Mutations in a minibinder designed against an Immunity protein 30 domain

The target is an Immunity protein 30 domain-containing protein from Bacillales.

Target sequence: MDFNEGISTLYKMRFLENEGDDIEVFESILNELANKGTNDIIPDLCIIFDDDIAEPSAGDYLIETIFYIAEHSGREEGLYKLAISIPKMLPHAEFWAERIHRTLLHSKGLVVSYMNVLENINNSTKQIIKGILLEIREDDPDLYLEKVNSILEKL

Starting binder sequence: GEEERKRKLVDKAAEAIFADYLESLKIIQEMKEAGLDPEGVQELAESVKQNFFAATRAAWKAGE

Folding the sequences together gives this model.
Amino acid sequence: MDFNEGISTLYKMRFLENEGDDIEVFESILNELANKGTNDIIPDLCIIFDDDIAEPSAGDYLIETIFYIAEHSGREEGLYKLAISIPKMLPHAEFWAERIHRTLLHSKGLVVSYMNVLENINNSTKQIIKGILLEIREDDPDLYLEKVNSILEKL
Amino acid sequence: GEEERKRKLVDKAAEAIFADYLESLKIIQEMKEAGLDPEGVQELAESVKQNFFAATRAAWKAGE
Repeated sequence: MDFNEGISTLYKMRFLENEGDDIEVFESILNELANKGTNDIIPDLCIIFDDDIAEPSAGDYLIETIFYIAEHSGREEGLYKLAISIPKMLPHAEFWAERIHRTLLHSKGLVVSYMNVLENINNSTKQIIKGILLEIREDDPDLYLEKVNSILEKL
Repeated sequence: GEEERKRKLVDKAAEAIFADYLESLKIIQEMKEAGLDPEGVQELAESVKQNFFAATRAAWKAGE
């Protein structure tokens, strides 16, 4: 598969508004990208997110594919490429930038790797991600207060 | 209200499904590194991914 064609197809169908658009086709393309892709495509996957995506499951499939690729292709490198792509998702994909971090916070292993990444990215991007973590803490402190505080304490 | 509570339950279900999936990915990678049968490990990885898609879609659909 040409990765550029696969990604372009996902981008065009992400709103499921056109004739022939189908969540199962979206899923199928993502599965192929996950199996054949490397960390190099993670920034391109991040471009697909949009808060106007009609099916929330499509966004969750995108997040899953990013983590799948990172785990197979090099976790810290993959998370680095994710982190530097976060500013490019704002403001049009703010919900998904936040949900990526909510998802990540449930995995101690991903959090440890992400902390290493956050120590090595530029300050502007780091401050953006800190802002996302603060929003998560404020929105749902019952689940995230301790998790977010432990990260912020070390930044 | 009641609609926000229902949405939060769907969100929690989807996040729980995601958390379990991430743990499975970690274990599958450990199985690969331990030298388990690569065809069997790959089949498991694909099965877990397909189960994630099905469960995630079902969770969001339950909230419609």

All structures and outcomes described here are computed predictions, and none has been tested experimentally.

1. The first mutant changes binder Thr56 to Tyr, in helix 2. Of the two, the starting design is predicted to be by far the better binder. Threonine sits against target Ser57, Asp60 and Tyr61, whereas the mutant cannot be placed reliably on the target. The site probably lacks room for an aromatic ring.

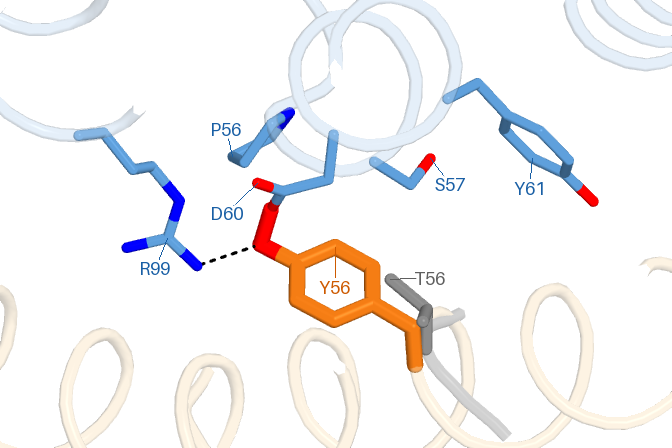
Thr56 to Tyr beside target Ser57, Asp60 and Tyr61, with the old side chain in gray, the new one in orange and target residues in blue. Dashes in these pictures mark polar contacts in a single prediction; only those that persist from model to model count as bonds in the text.

2. Binder Lys49 to Thr, also in helix 2, counts as a loss for predicted binding. Lysine lies against target Asn31 and forms a salt bridge with target Glu64. With threonine, the binding arrangement becomes uncertain, perhaps because this short side chain gives up both charge and reach.

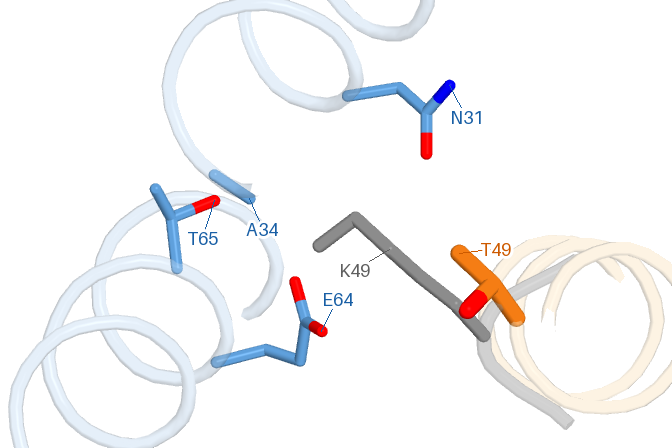
Lys49 to Thr, with target Asn31, Ala34, Glu64 and Thr65.

3. Changing binder Trp60 to Tyr in helix 2 seems to do little to predicted binding, and tryptophan stays. Both rings rest on target Pro56 and Ser57 and hydrogen-bond to target Asp60. Tyrosine exchanges packing on target Arg99 for a hydrogen bond to it, so either polar aromatic appears adequate.

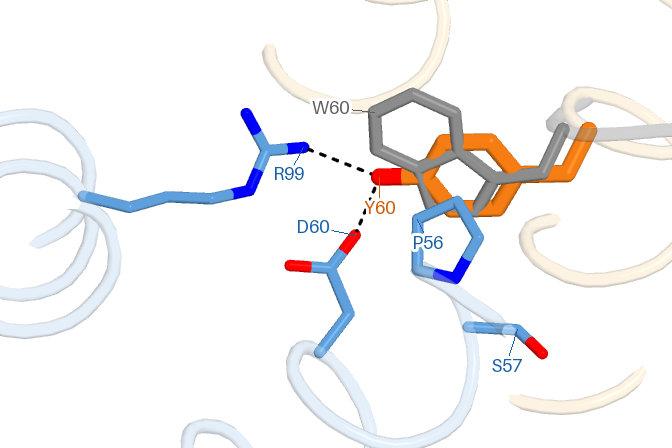
Trp60 to Tyr, with target Pro56, Ser57, Asp60 and Arg99.

4. This mutant combines binder Ala19 to Asn and Gln29 to Lys in helix 1 with Lys49 to Tyr and Phe53 to Tyr in helix 2. Between it and the starting design, the prediction strongly favors the start. There, Ala19 meets target His106, Gln29 grazes target Glu71 and His72, Lys49 pairs with target Glu64, and Phe53 lies on target Glu27 and Tyr61. The mutant has no dependable placement. Added bulk may be responsible, but no mutation can be singled out.

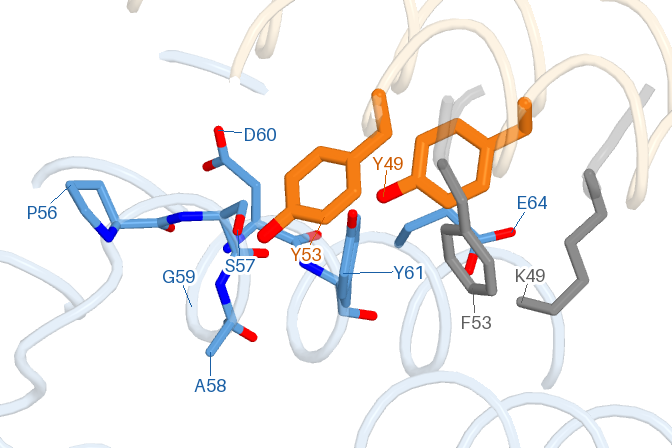
Phe53 to Tyr and Lys49 to Tyr, overlaid on the earlier pose near target Asp60, Tyr61 and Glu64.

5. Binder Lys49 to Leu is a large win for predicted binding, and this mutant becomes the best design so far. Leucine gives up the salt bridge to target Glu64, keeps contact with target Asn31 and adds packing against target Tyr68. Target Glu64 now accepts a hydrogen bond from binder Thr56, while binder Tyr21 bonds to its backbone instead of its side chain. Since threonine also removes the charge yet fares worse, the benefit probably comes from leucine's longer nonpolar side chain reaching the aromatic ring.

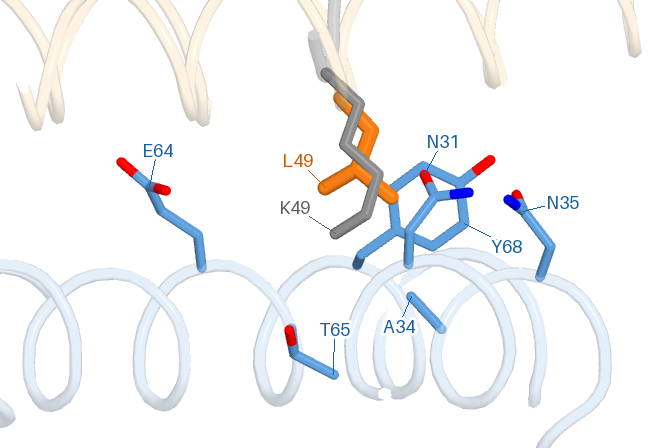
Lys49 to Leu, with target Asn31, Glu64 and Tyr68.

6. Changing binder Ala45 to Val in helix 2 appears to hurt predicted binding badly. Both residues contact target Tyr68, and the mutant even gains a salt bridge from binder Arg57 to target Glu27, so the contacts do not explain the loss. Valine's branched side chain may crowd the site or suit the helix less well.

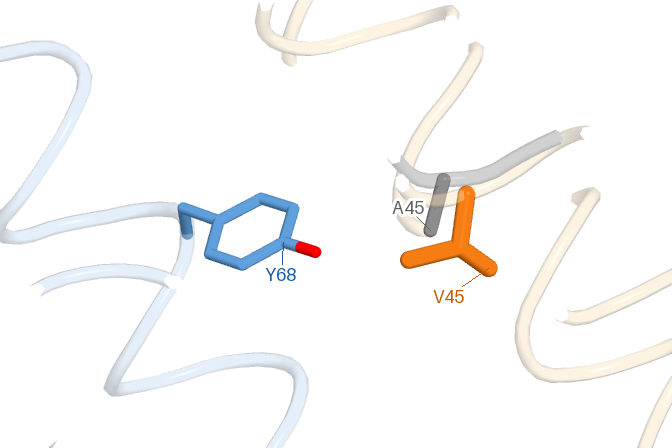
Ala45 to Val beside target Tyr68.

7. With binder Phe18 to His in helix 1, neither the mutant nor the best design so far is the clearly better predicted binder, and phenylalanine stays. Histidine preserves packing against target Asp60, Ile63, Glu64 and Thr103 and adds hydrogen bonds to the last two. These bonds may only repay the cost of burying a more polar ring.

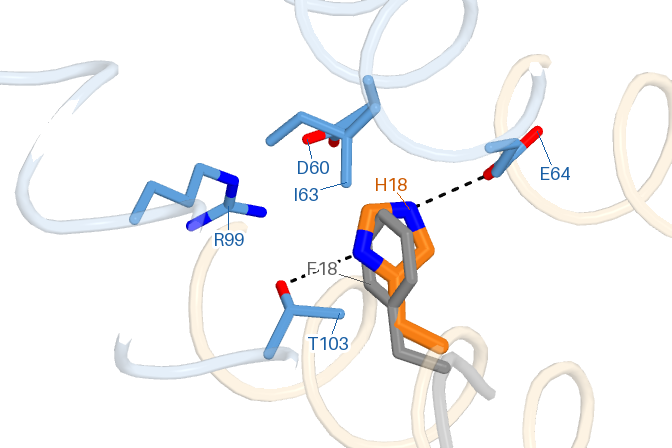
Phe18 to His, with target Asp60, Ile63, Glu64 and Thr103.

8. Binder Phe52 to Ala in helix 2 rates as neutral for predicted binding and is not adopted. The ring only brushes target Glu64, and alanine makes no consistent contact. The binder shifts, with its Asp11 and Lys12 gaining salt bridges to target Arg99 and Asp140 and its Glu15 losing a hydrogen bond to target Tyr144. The ring appears dispensable.

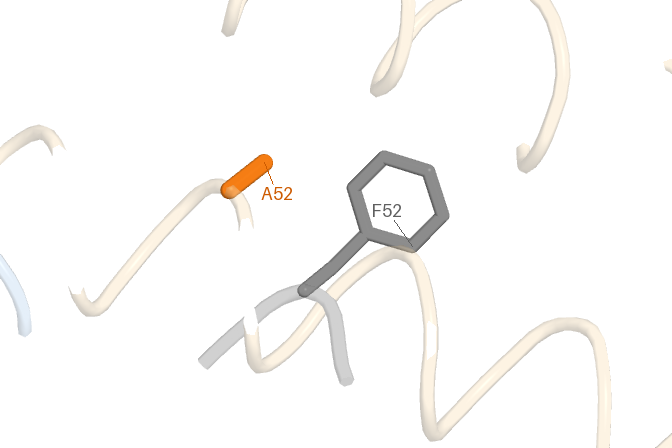
Phe52 to Ala, with the old binder overlaid on the new pose and no target residue near enough to draw.

9. Changing binder Phe18 to Ser seems to weaken predicted binding greatly. Serine hydrogen-bonds to target Glu64 but loses the ring's packing against target Asp60, Ile63, Glu64 and Thr103. Given that histidine is tolerated, the likely problem is the space left empty, more than polarity itself.

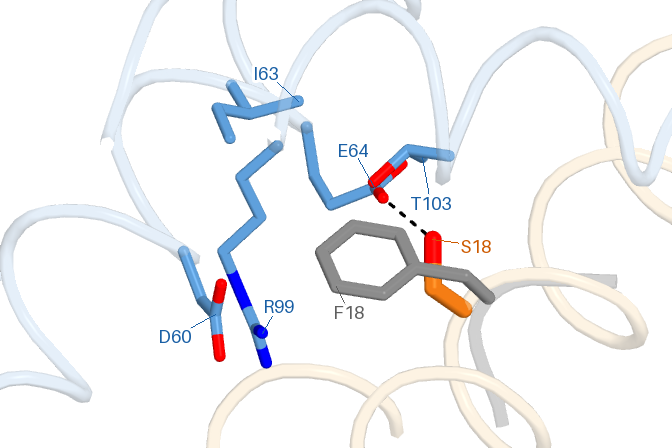
Phe18 to Ser, with target Asp60, Ile63, Glu64 and Thr103.

10. The next mutant carries binder Tyr21 to Leu and Lys26 to Glu in helix 1, with Glu46 to Gln and Gln50 to Lys in helix 2. Of the pair, the best design so far is expected to bind better. Leu21 still touches target Glu64 but has no hydroxyl to bond with its backbone. Glu26 gains a salt bridge to target Arg75, Gln46 retains contact with target Asn35, and Lys50 settles against target Asn31 as binder Leu49 leaves it. The lost hydrogen bond is a plausible cause, though it is not tested alone.

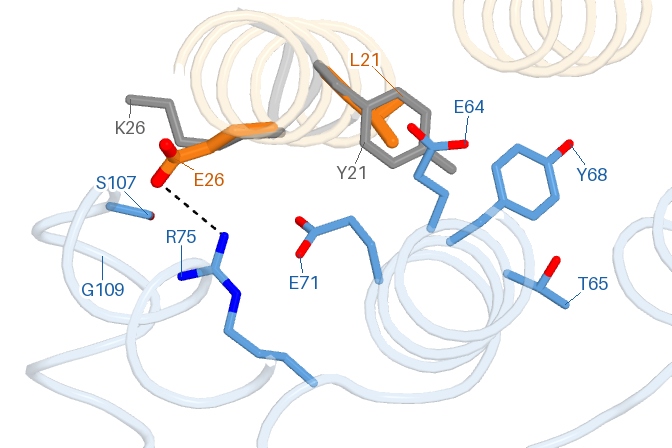
Tyr21 to Leu and Lys26 to Glu, with target Glu64, Tyr68, Glu71 and Arg75.

11. Binder Leu22 to Met in helix 1 is a draw for predicted binding, so leucine remains. Methionine keeps the contacts with target Phe67, Ser107 and Leu110 but loses that with target Thr103. This largely nonpolar patch seems to accept either hydrophobic side chain.

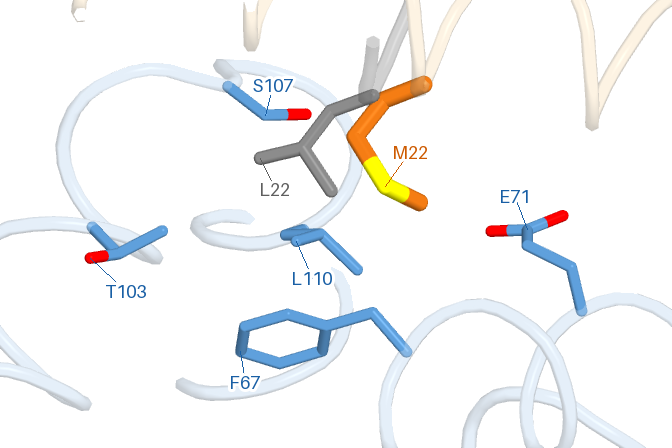
Leu22 to Met, with target Phe67, Thr103, Ser107 and Leu110.

12. Together, binder Glu15 to Leu and Leu25 to Trp in helix 1 and Leu49 to His and Gln50 to Ser in helix 2 appear to harm predicted binding severely. Leu15 rests on target Arg99, forfeiting glutamate's salt bridge to target Arg102 and hydrogen bond to target Tyr144. Trp25 keeps only target Tyr68, where leucine also reaches target Phe67 and Glu71. His49 hydrogen-bonds to target Asn31, Tyr61 and Glu64, while Ser50 loses a marginal contact with target Asn31. The new bonds may not make up for a poorer nonpolar fit, but the effects cannot be separated.

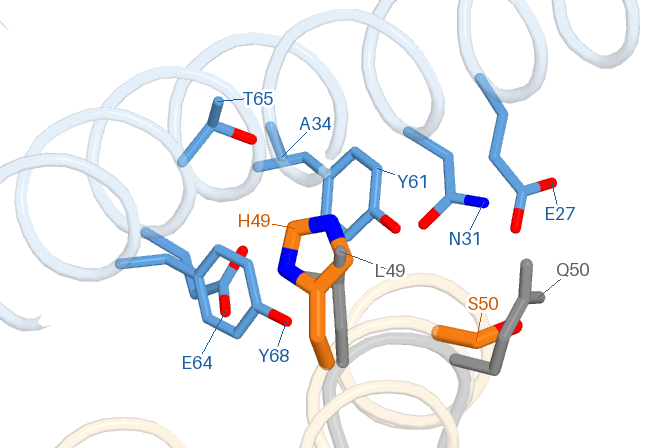
Leu49 to His and Gln50 to Ser, with target Asn31, Tyr61, Glu64 and Tyr68.

13. This mutant joins binder Leu22 to Ser, Lys26 to Tyr and Gln29 to Leu in helix 1 with Ala45 to Val. The better predicted binder, by a wide margin, is the best design so far. No trustworthy complex emerges for the mutant. Lys26 and Gln29 only skim the target around its Glu71, whereas Leu22 covers target Phe67 and Leu110, which serine would probably do poorly. Val45 is already very damaging alone, so the share of the others is unknown.

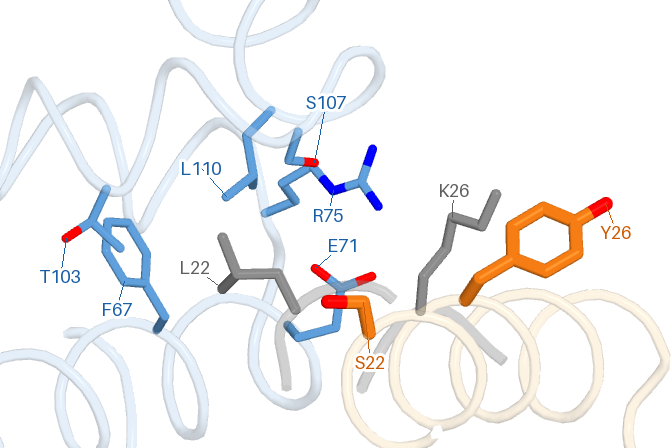
Leu22 to Ser and Lys26 to Tyr, overlaid on the earlier pose near target Phe67, Glu71, Arg75 and Leu110.

14. Binder Ala14 to Ile in helix 1 is a win for predicted binding and is carried forward with Leu49. Alanine lightly touches target Arg99, and isoleucine makes only glancing contact with target Asp60 and Arg99. Binder Asp11 gains a salt bridge to that arginine, but this also appears in mutants that do not improve. The contacts offer no clear explanation, although isoleucine may fill space at the interface edge.

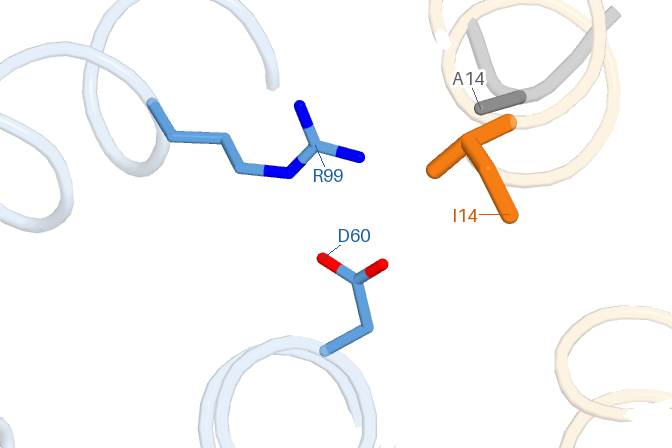
Ala14 to Ile, with target Asp60 and Arg99.

15. Combining binder Glu15 to Ile, Phe18 to His, Phe52 to Ala and Trp60 to Tyr seems to help predicted binding, and all four enter the best design so far. Ile15 trades the salt bridge to target Arg102 and hydrogen bond to target Tyr144 for packing against target Arg102 and His106. His18 adds hydrogen bonds to target Glu64 and Thr103, Ala52 meets target Glu64, and Tyr60 adds a hydrogen bond to target Arg99. The last three mutations are each neutral in earlier backgrounds, so the gain could reflect Ile15 or the combination.

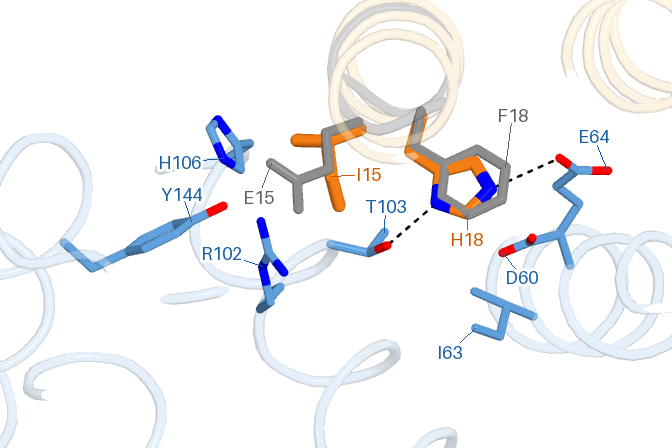
Phe18 to His and Glu15 to Ile, with target Glu64, Arg102, Thr103 and His106.

16. Here binder Ala19 to Gly and Lys32 to Leu in helix 1 accompany Arg57 to Asn and Tyr60 to Gln in helix 2. Of the two designs, the best so far is predicted to bind far better. The mutant's position on the target is unresolved. Beforehand, Ala19 contacts target His106, Lys32 scarcely reaches target His72, Arg57 bonds to target Glu27 and Tyr61, and Tyr60 lies on target Pro56, Ser57 and Asp60. Losing the ring, losing arginine's charge and loosening a helix with glycine could all contribute.

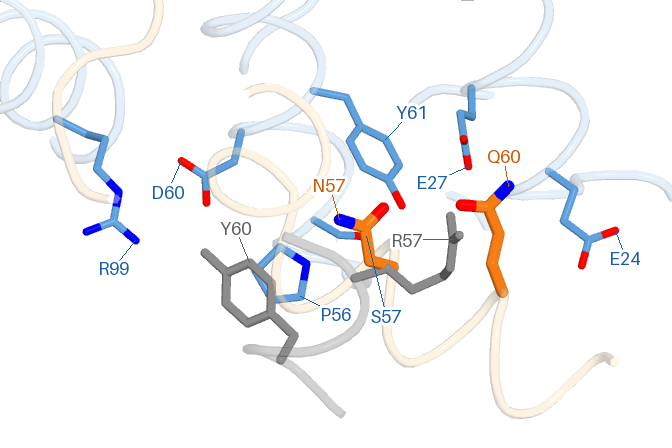
Tyr60 to Gln and Arg57 to Asn, overlaid on the earlier pose near target Glu27, Asp60, Tyr61 and Arg99.

17. Binder Phe53 to Leu in helix 2 ranks as a loss for predicted binding. Phenylalanine spans target Glu27, Asn31, Tyr61 and Glu64, while leucine reaches only the tyrosine. Binder Glu46 and Leu49 also lose contact with target Asn35 and Asn31, respectively. The broad ring probably supplies coverage that a smaller hydrophobic residue cannot.

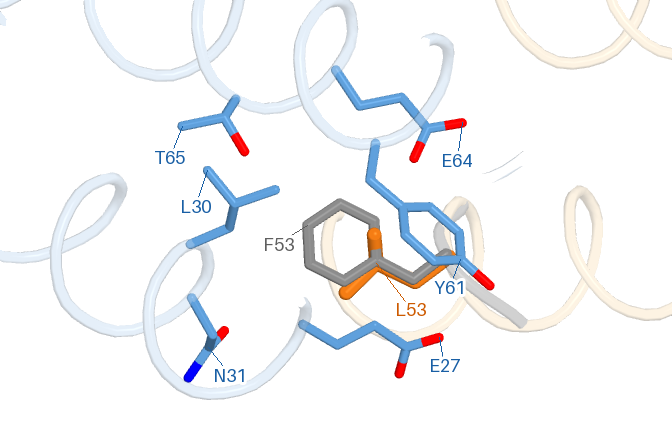
Phe53 to Leu, with target Glu27, Asn31, Tyr61 and Glu64.

The best design overall is mutant 15, which carries Ala14 to Ile, Glu15 to Ile, Phe18 to His, Lys49 to Leu, Phe52 to Ala and Trp60 to Tyr. It is predicted to bind far better than the start, and its interface is modelled with confidence.

Final binder sequence: GEEERKRKLVDKAIIAIHADYLESLKIIQEMKEAGLDPEGVQELAESVLQNAFAATRAAYKAGE

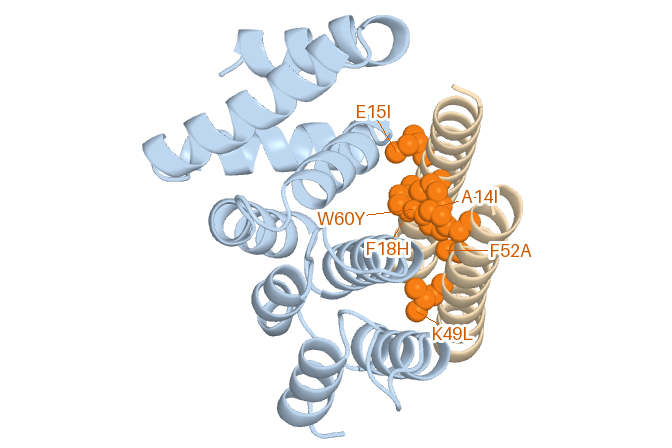
The final complex, with the target in pale blue, the binder in pale orange and side chains that differ from the start as orange spheres.

On binder helix 1, the predictions favor a ring, Phe or His, at position 18 against target Ile63 and Thr103, and Leu or Met at 22 against target Phe67 and Leu110. Isoleucine is preferred to alanine at 14. Binder Ile15, Ala19, Tyr21 and Leu25 belong to the favored interface, although they are varied only in combinations.

On binder helix 2, the predictions favor leucine at 49 and alanine at 45, both against target Tyr68, with phenylalanine at 53 over target Tyr61. They also favor compact threonine at 56, bonded to target Glu64, and Trp or Tyr at 60, bonded to target Asp60. Binder position 52 needs no ring. The choices to avoid are added bulk at 45 and 56 and undersized side chains at 18, 49 and 53. Across these models, an extra hydrogen bond or salt bridge is a less dependable guide than a side chain of the right size and shape.